A valine on a helix, a small hydrophobic spot among charged side chains, marks this site on the bacillithiol system redox-active protein YtxJ from Ignavibacteriota. The binder is an antibody Fv, numbered sequentially along each chain. All structures and binding outcomes here are computed, and none is measured.

Target: MQENQINIAPIQNLQEESFRQLLVEPIVVLYKHSPSCGVSLFAQSEILQFALKHTEIPVYQVDVLRQRPLSTLIATETGIPHKSPQVILLREGKPLWNTSHFKIRATTLADVIAKV

Starting design: VH: QVQLTESGPGLVAPSQSLSITCTVSGFSLSETAVHWVRQPPGKGLEWLVVIIRSGYGLYNSALKSRLSISKDNSKSQVFLKMNSLQTDDTAMYYCARLPPEYYWGQGTTLTVSS VL: DIELTQSPATLSVTPGDSVSLSCRASQSINNRLHWYQQKSHESPRLLIKYARTLESGIPSRFSGSGSGTDFTLSINSVETEDFGMYFCQQSKIIPFTFGGGTKLEIK

Assume heavy-chain L58I + light-chain I94Y are introduced where the leucine rests on target Arg20 and the isoleucine on target Gln21. Is binding predicted to drop?

Prediction: Yes, steeply, and the starting design remains the current lead. No reliable complex emerges. The new shapes may fit the helix poorly, but neither change can be blamed alone.

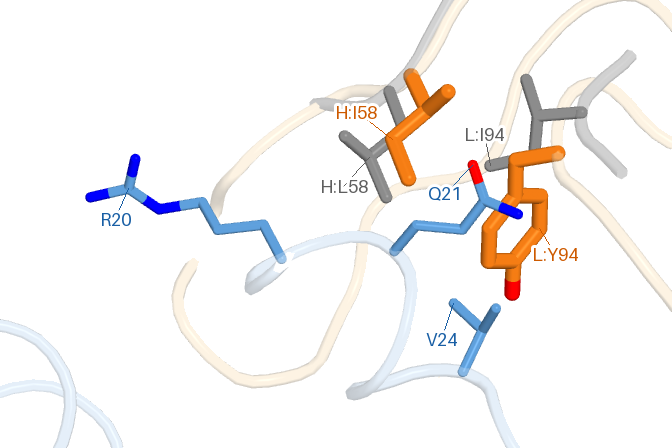
Heavy-chain L58I + light-chain I94Y, overlaid on the earlier pose, with old side chains gray, new ones orange, and target Arg20, Gln21 and Val24 blue. These views use one predicted model apiece and draw its polar contacts as dashes; the text counts only contacts that most of the models share.

Heavy-chain Glu101 grazes target Arg91, and light-chain Arg32 forms a salt bridge with target Glu25. Would heavy-chain E101D + light-chain R32E disrupt binding?

Prediction: Yes, modelled binding is severely disrupted, with no dependable placement. Charge repulsion between light-chain Glu32 and target Glu25 is a plausible cause, though this trial does not isolate it.

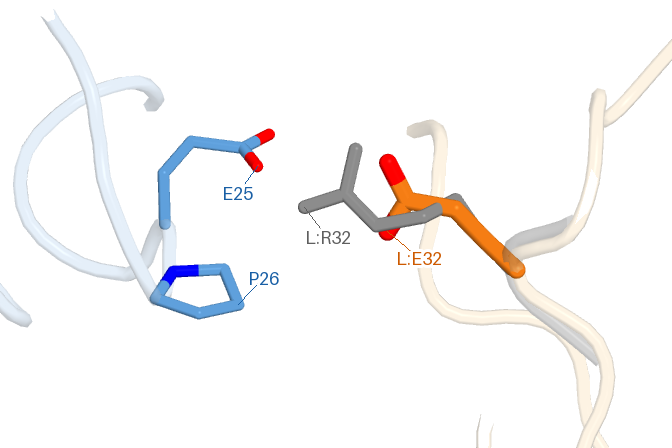
Light-chain R32E, overlaid on the earlier pose, near target Glu25 and Pro26.

Judge heavy-chain P99G, which replaces a CDR-H3 proline that has no lasting target contact: does binding drop?

Prediction: Yes, it is expected to drop, and the binder's position becomes uncertain. Contacts do not explain this, but glycine may make the loop too flexible.

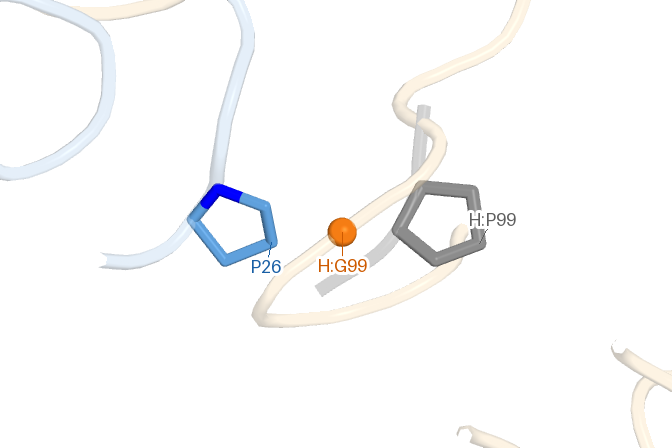
Heavy-chain P99G near target Pro26.

How does light-chain R32N + Y50I affect recognition, given that the arginine pairs with target Glu25 and the tyrosine lies against target Pro26?

Prediction: Computed recognition suffers greatly, leaving no convincing complex. Asparagine lacks the charge and isoleucine the ring, and either loss could matter.

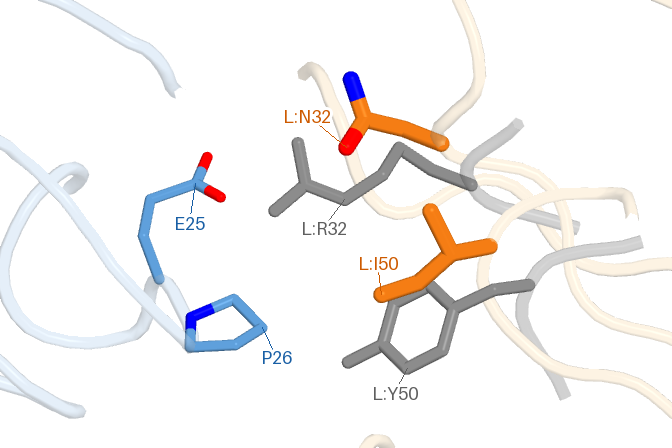
Light-chain R32N + Y50I with target Glu25 and Pro26.

What is the expected effect of light-chain R32I alone, at the CDR-L1 position that bridges to target Glu25?

Prediction: It is expected to diminish binding sharply. No trustworthy pose results, probably because a hydrocarbon side chain cannot replace arginine as the acid's partner.

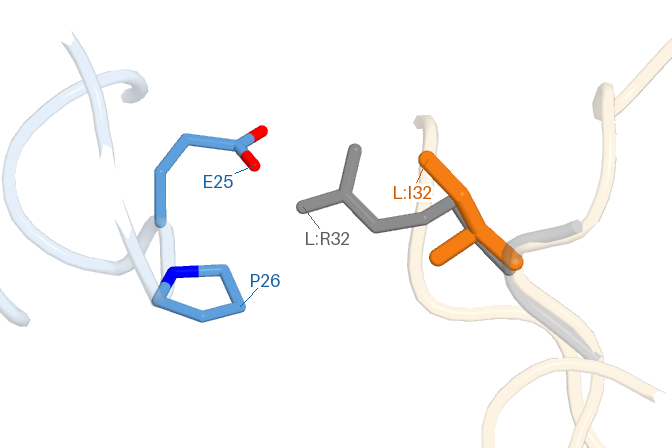
Light-chain R32I, overlaid on the earlier pose, beside target Glu25 and Pro26.

Assume heavy-chain E101D is introduced by itself, shortening the CDR-H3 glutamate that brushes target Arg91. Is binding predicted to drop?

Prediction: No, it stays about level, and the change is not kept. The aspartate sits near the like charge of target Glu92 at no evident cost. This points to light-chain R32E as the damaging half of the earlier pair.

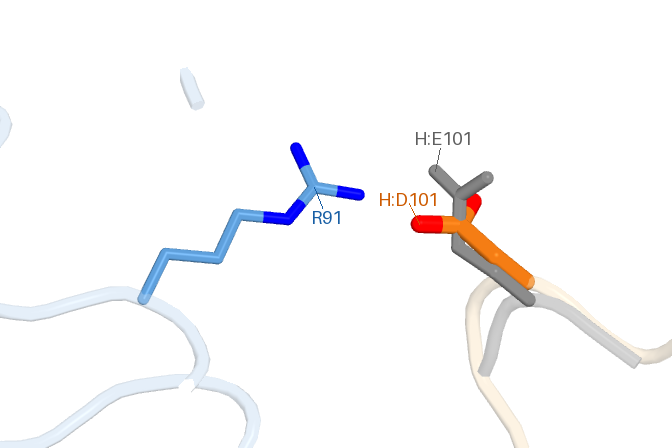
Heavy-chain E101D near target Arg91.

Heavy-chain Arg53 lies along target Gly93 and Lys94, hydrogen bonding to the glycine's backbone, while light-chain Ile94 touches target Gln21. Would heavy-chain R53G + light-chain I94G disrupt binding?

Prediction: Yes, predicted binding is badly disrupted, and the complex cannot be modelled with confidence. Removing both side chains presumably sacrifices packing and a hydrogen bond, although each change's share is unknown.

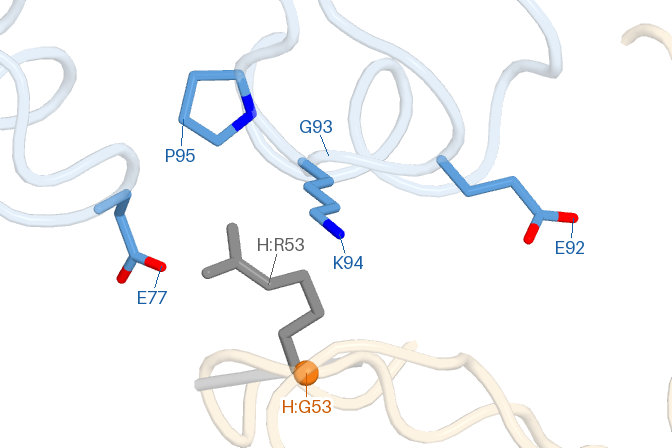
Heavy-chain R53G, overlaid on the earlier pose, with target Glu77, Glu92, Gly93, Lys94 and Pro95.

Judge heavy-chain Y56F + L98Y, where the tyrosine leans on target Arg20 and the leucine has no regular partner: does binding drop?

Prediction: No, modelled binding holds steady, and the current lead stands. Phenylalanine keeps the contact, suggesting that the ring matters more than the hydroxyl. The new tyrosine only skims target Glu92.

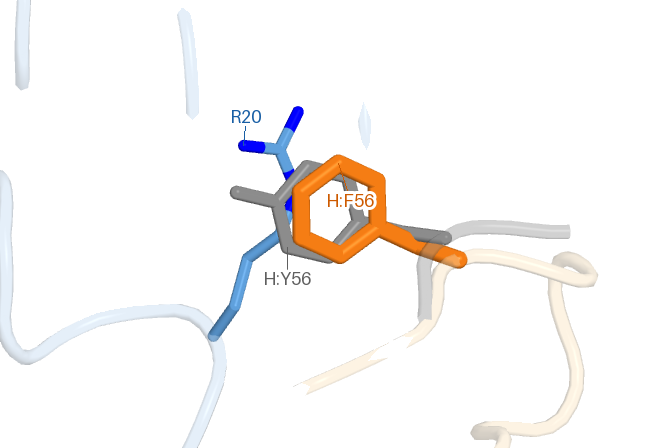
Heavy-chain Y56F beside target Arg20.

What does light-chain Y50F, at the CDR-L2 ring resting on target Pro26, do to recognition?

Prediction: Computed recognition looks essentially the same, so tyrosine stays. Phenylalanine still covers the proline, and light-chain Arg32 now also touches target Pro58. This hydroxyl seems dispensable too.

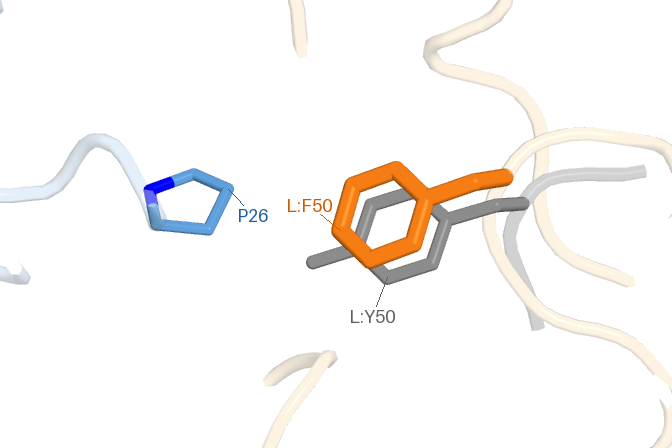
Light-chain Y50F beside target Pro26.

In short, what should be expected from heavy-chain I52M, where the CDR-H2 isoleucine sits against target Leu23?

Prediction: Binding is expected to diminish greatly, with no settled placement. Methionine is also hydrophobic, but its longer, flexible chain may not suit a space fitted to a compact, branched one.

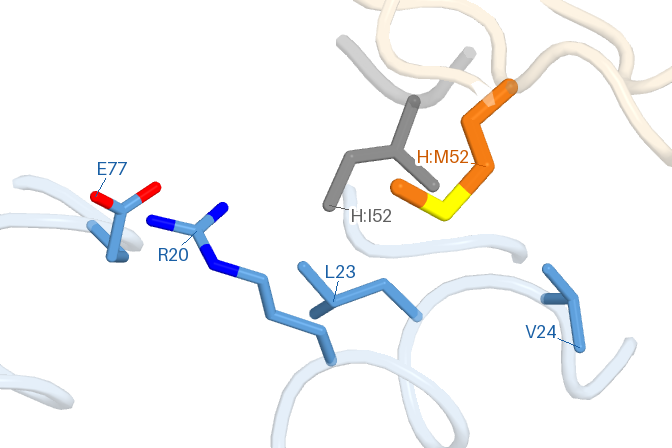
Heavy-chain I52M among target Arg20, Leu23, Val24 and Glu77.

Assume heavy-chain P100S replaces the CDR-H3 proline that touches target Pro26. Is binding predicted to drop?

Prediction: No, it is predicted to rise, and this variant becomes the current lead. Serine keeps that contact and adds a hydrogen bond to target Glu92. Reaching the glutamate may help, as may freeing the backbone from proline's ring.

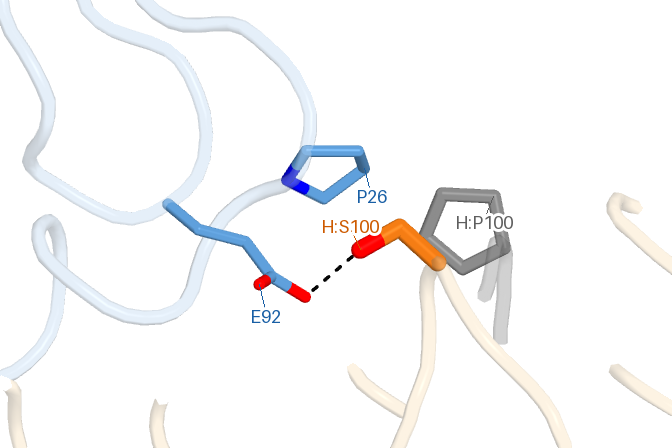
Heavy-chain P100S with target Pro26 and Glu92.

Would heavy-chain A33V, enlarging a CDR-H1 alanine that scarcely reaches target Glu92, disrupt binding?

Prediction: No, it enhances modelled binding and joins the current lead. Valine nestles against target Val24 and Glu92, and its backbone hydrogen bonds to the latter. Heavy-chain Arg97 gains a salt bridge to that glutamate, while light-chain Tyr50 leaves target Pro26. The extra methyl groups probably fill a gap between helix and loop.

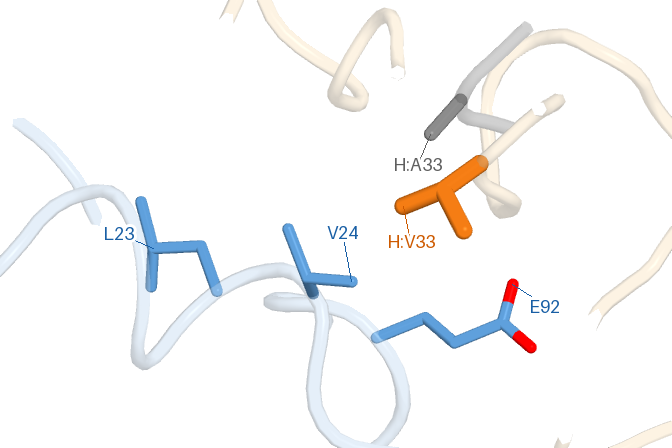
Heavy-chain A33V with target Leu23, Val24 and Glu92.

Judge heavy-chain R97N + light-chain I94Q, replacing the arginine paired with target Glu92 and the isoleucine against target Gln21: does binding drop?

Prediction: Yes, computed binding drops, and neither change is kept. Asparagine loses the salt bridge, and glutamine trades packing for a backbone hydrogen bond to target Gln21. Heavy-chain Ser100 adds a backbone bond to target Glu92 and gives up target Pro26, which light-chain Tyr50 regains. The lost charge pair may contribute, but the changes are not separated.

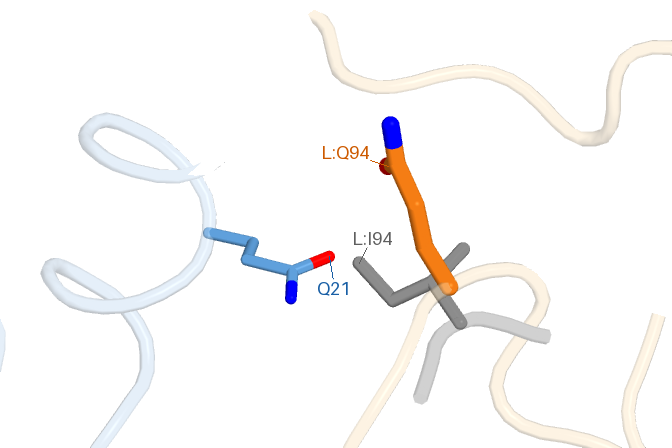
Light-chain I94Q beside target Gln21.

How does recognition respond to light-chain F96L, at the CDR-L3 ring lying on target Val24?

Prediction: It is expected to stay much the same, and phenylalanine is retained. Leucine makes no consistent target contact, so the ring's contribution appears small.

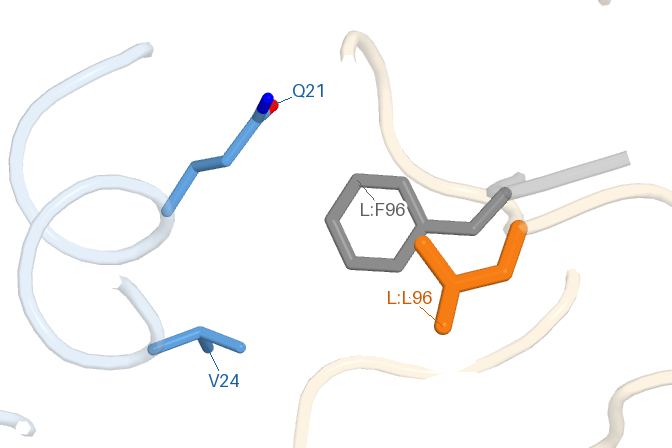
Light-chain F96L near target Gln21 and Val24.

What is the expected effect of light-chain R32N on its own, replacing the salt-bridge partner of target Glu25?

Prediction: It is expected to diminish binding, so arginine stays. Asparagine loses steady contact with the target, suggesting that polarity cannot substitute for reach and positive charge.

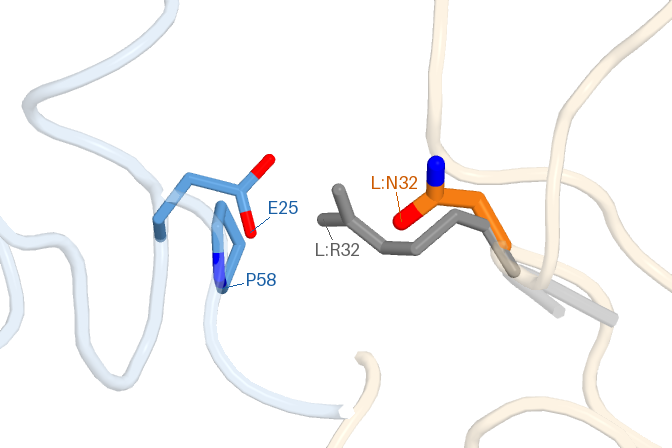
Light-chain R32N with target Glu25 and Pro58.

Assume heavy-chain T32I + light-chain R32Y are introduced, where the threonine grazes target Glu92 and the arginine pairs with target Glu25. Is binding predicted to drop?

Prediction: Yes, and the current lead is unchanged. Isoleucine remains as marginal as threonine. Tyrosine hydrogen bonds to target Gln12 and rests on target Pro58, while light-chain Phe96 picks up target Gln21. These gains seem not to repay the lost salt bridge, though the heavy-chain change could also matter.

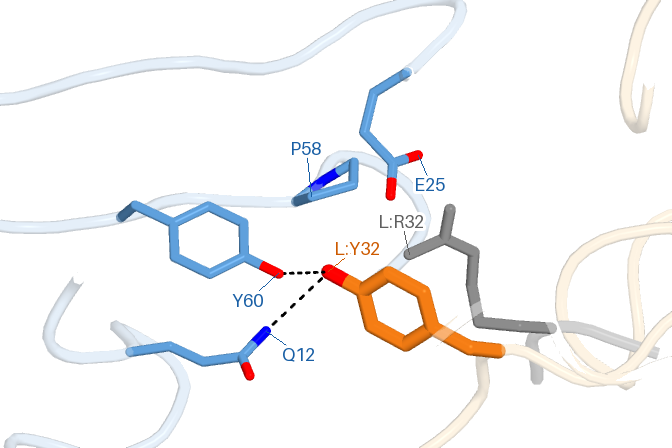
Light-chain R32Y with target Gln12, Glu25, Pro58 and Tyr60.

Heavy-chain Glu31 lies against target Lys94 in a salt bridge, and heavy-chain Pro99 now just brushes target Pro26. Would heavy-chain E31D + P99R disrupt binding?

Prediction: No, the pair enhances predicted binding, and both changes enter the current lead. Aspartate preserves the lysine contacts. Arginine stretches over target Val24 and Pro26 and forms a salt bridge with target Glu25.

Elsewhere, heavy-chain Ser54 regains a hydrogen bond to target Glu77, and heavy-chain Ser100 adds bonds to target Arg91 and Glu92. Heavy-chain Arg97 loses its bridge, and light-chain Ile94 its packing on target Gln21. The new arginine is a tempting explanation, but neither change is tested alone.

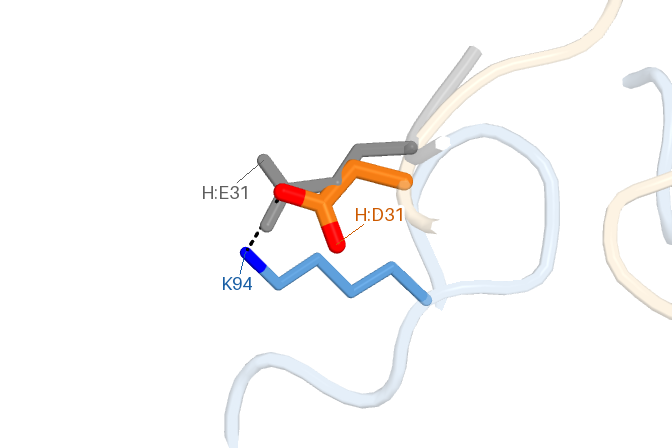
Heavy-chain E31D beside target Lys94.

Judge heavy-chain S100V, replacing the serine that hydrogen bonds to target Arg91 and Glu92: does binding drop?

Prediction: No, modelled binding holds about steady, and serine stays. Valine sits against target Pro26, Arg91 and Glu92, and light-chain Ile94 returns to target Gln21. Packing can apparently stand in for the hydrogen bonds, so serine's earlier benefit need not depend on its hydroxyl.

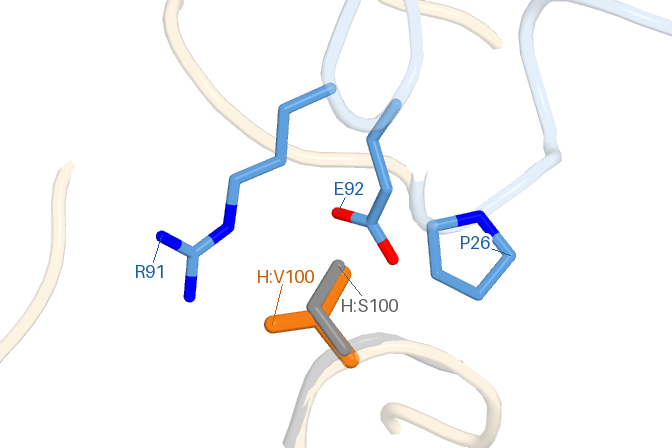
Heavy-chain S100V with target Pro26, Arg91 and Glu92.

Which design comes out best overall?

It carries heavy-chain E31D + A33V + P99R + P100S with the original light chain, and is predicted to bind far better than the start, through a confidently modelled interface.

Final design: VH: QVQLTESGPGLVAPSQSLSITCTVSGFSLSDTVVHWVRQPPGKGLEWLVVIIRSGYGLYNSALKSRLSISKDNSKSQVFLKMNSLQTDDTAMYYCARLRSEYYWGQGTTLTVSS VL: DIELTQSPATLSVTPGDSVSLSCRASQSINNRLHWYQQKSHESPRLLIKYARTLESGIPSRFSGSGSGTDFTLSINSVETEDFGMYFCQQSKIIPFTFGGGTKLEIK

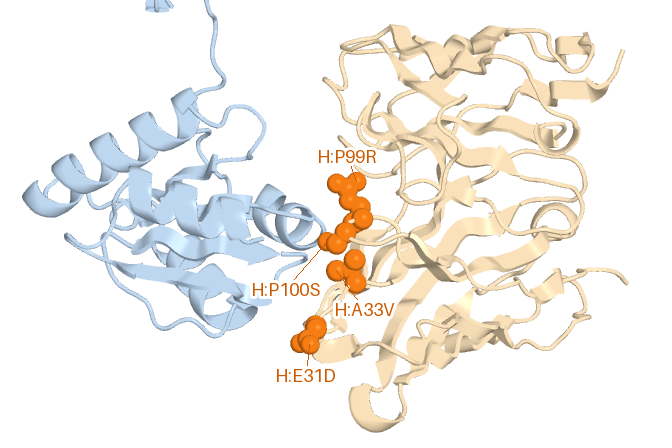
The whole final complex, with the target pale blue, the binder pale orange and the side chains that differ from the start as orange spheres.

What does this target want from a binder?

The predictions favor close hydrophobic packing on the helix, surrounded by complementary charges. Heavy-chain Val33 and Val50 meet target Val24, the branched heavy-chain Ile52 fits against target Leu23, and heavy-chain Leu58 and an aromatic ring at heavy-chain 56 cover target Arg20.

Around that core, they favor long, positive side chains facing target Glu25, most clearly light-chain Arg32, joined by heavy-chain Arg99. An acid at heavy-chain 31 pairs with target Lys94, while heavy-chain Arg53 and Ser54 hydrogen bond to target Gly93 and Glu77, respectively. Either serine or valine at heavy-chain 100 suits the surface at target Arg91 and Glu92.

The predictions disfavor acidic or neutral replacements for light-chain Arg32, methionine at heavy-chain 52 and glycine at heavy-chain 99. Changes at heavy-chain 53, 58 and 97 also warrant caution, although each is seen only alongside a change at light-chain 94.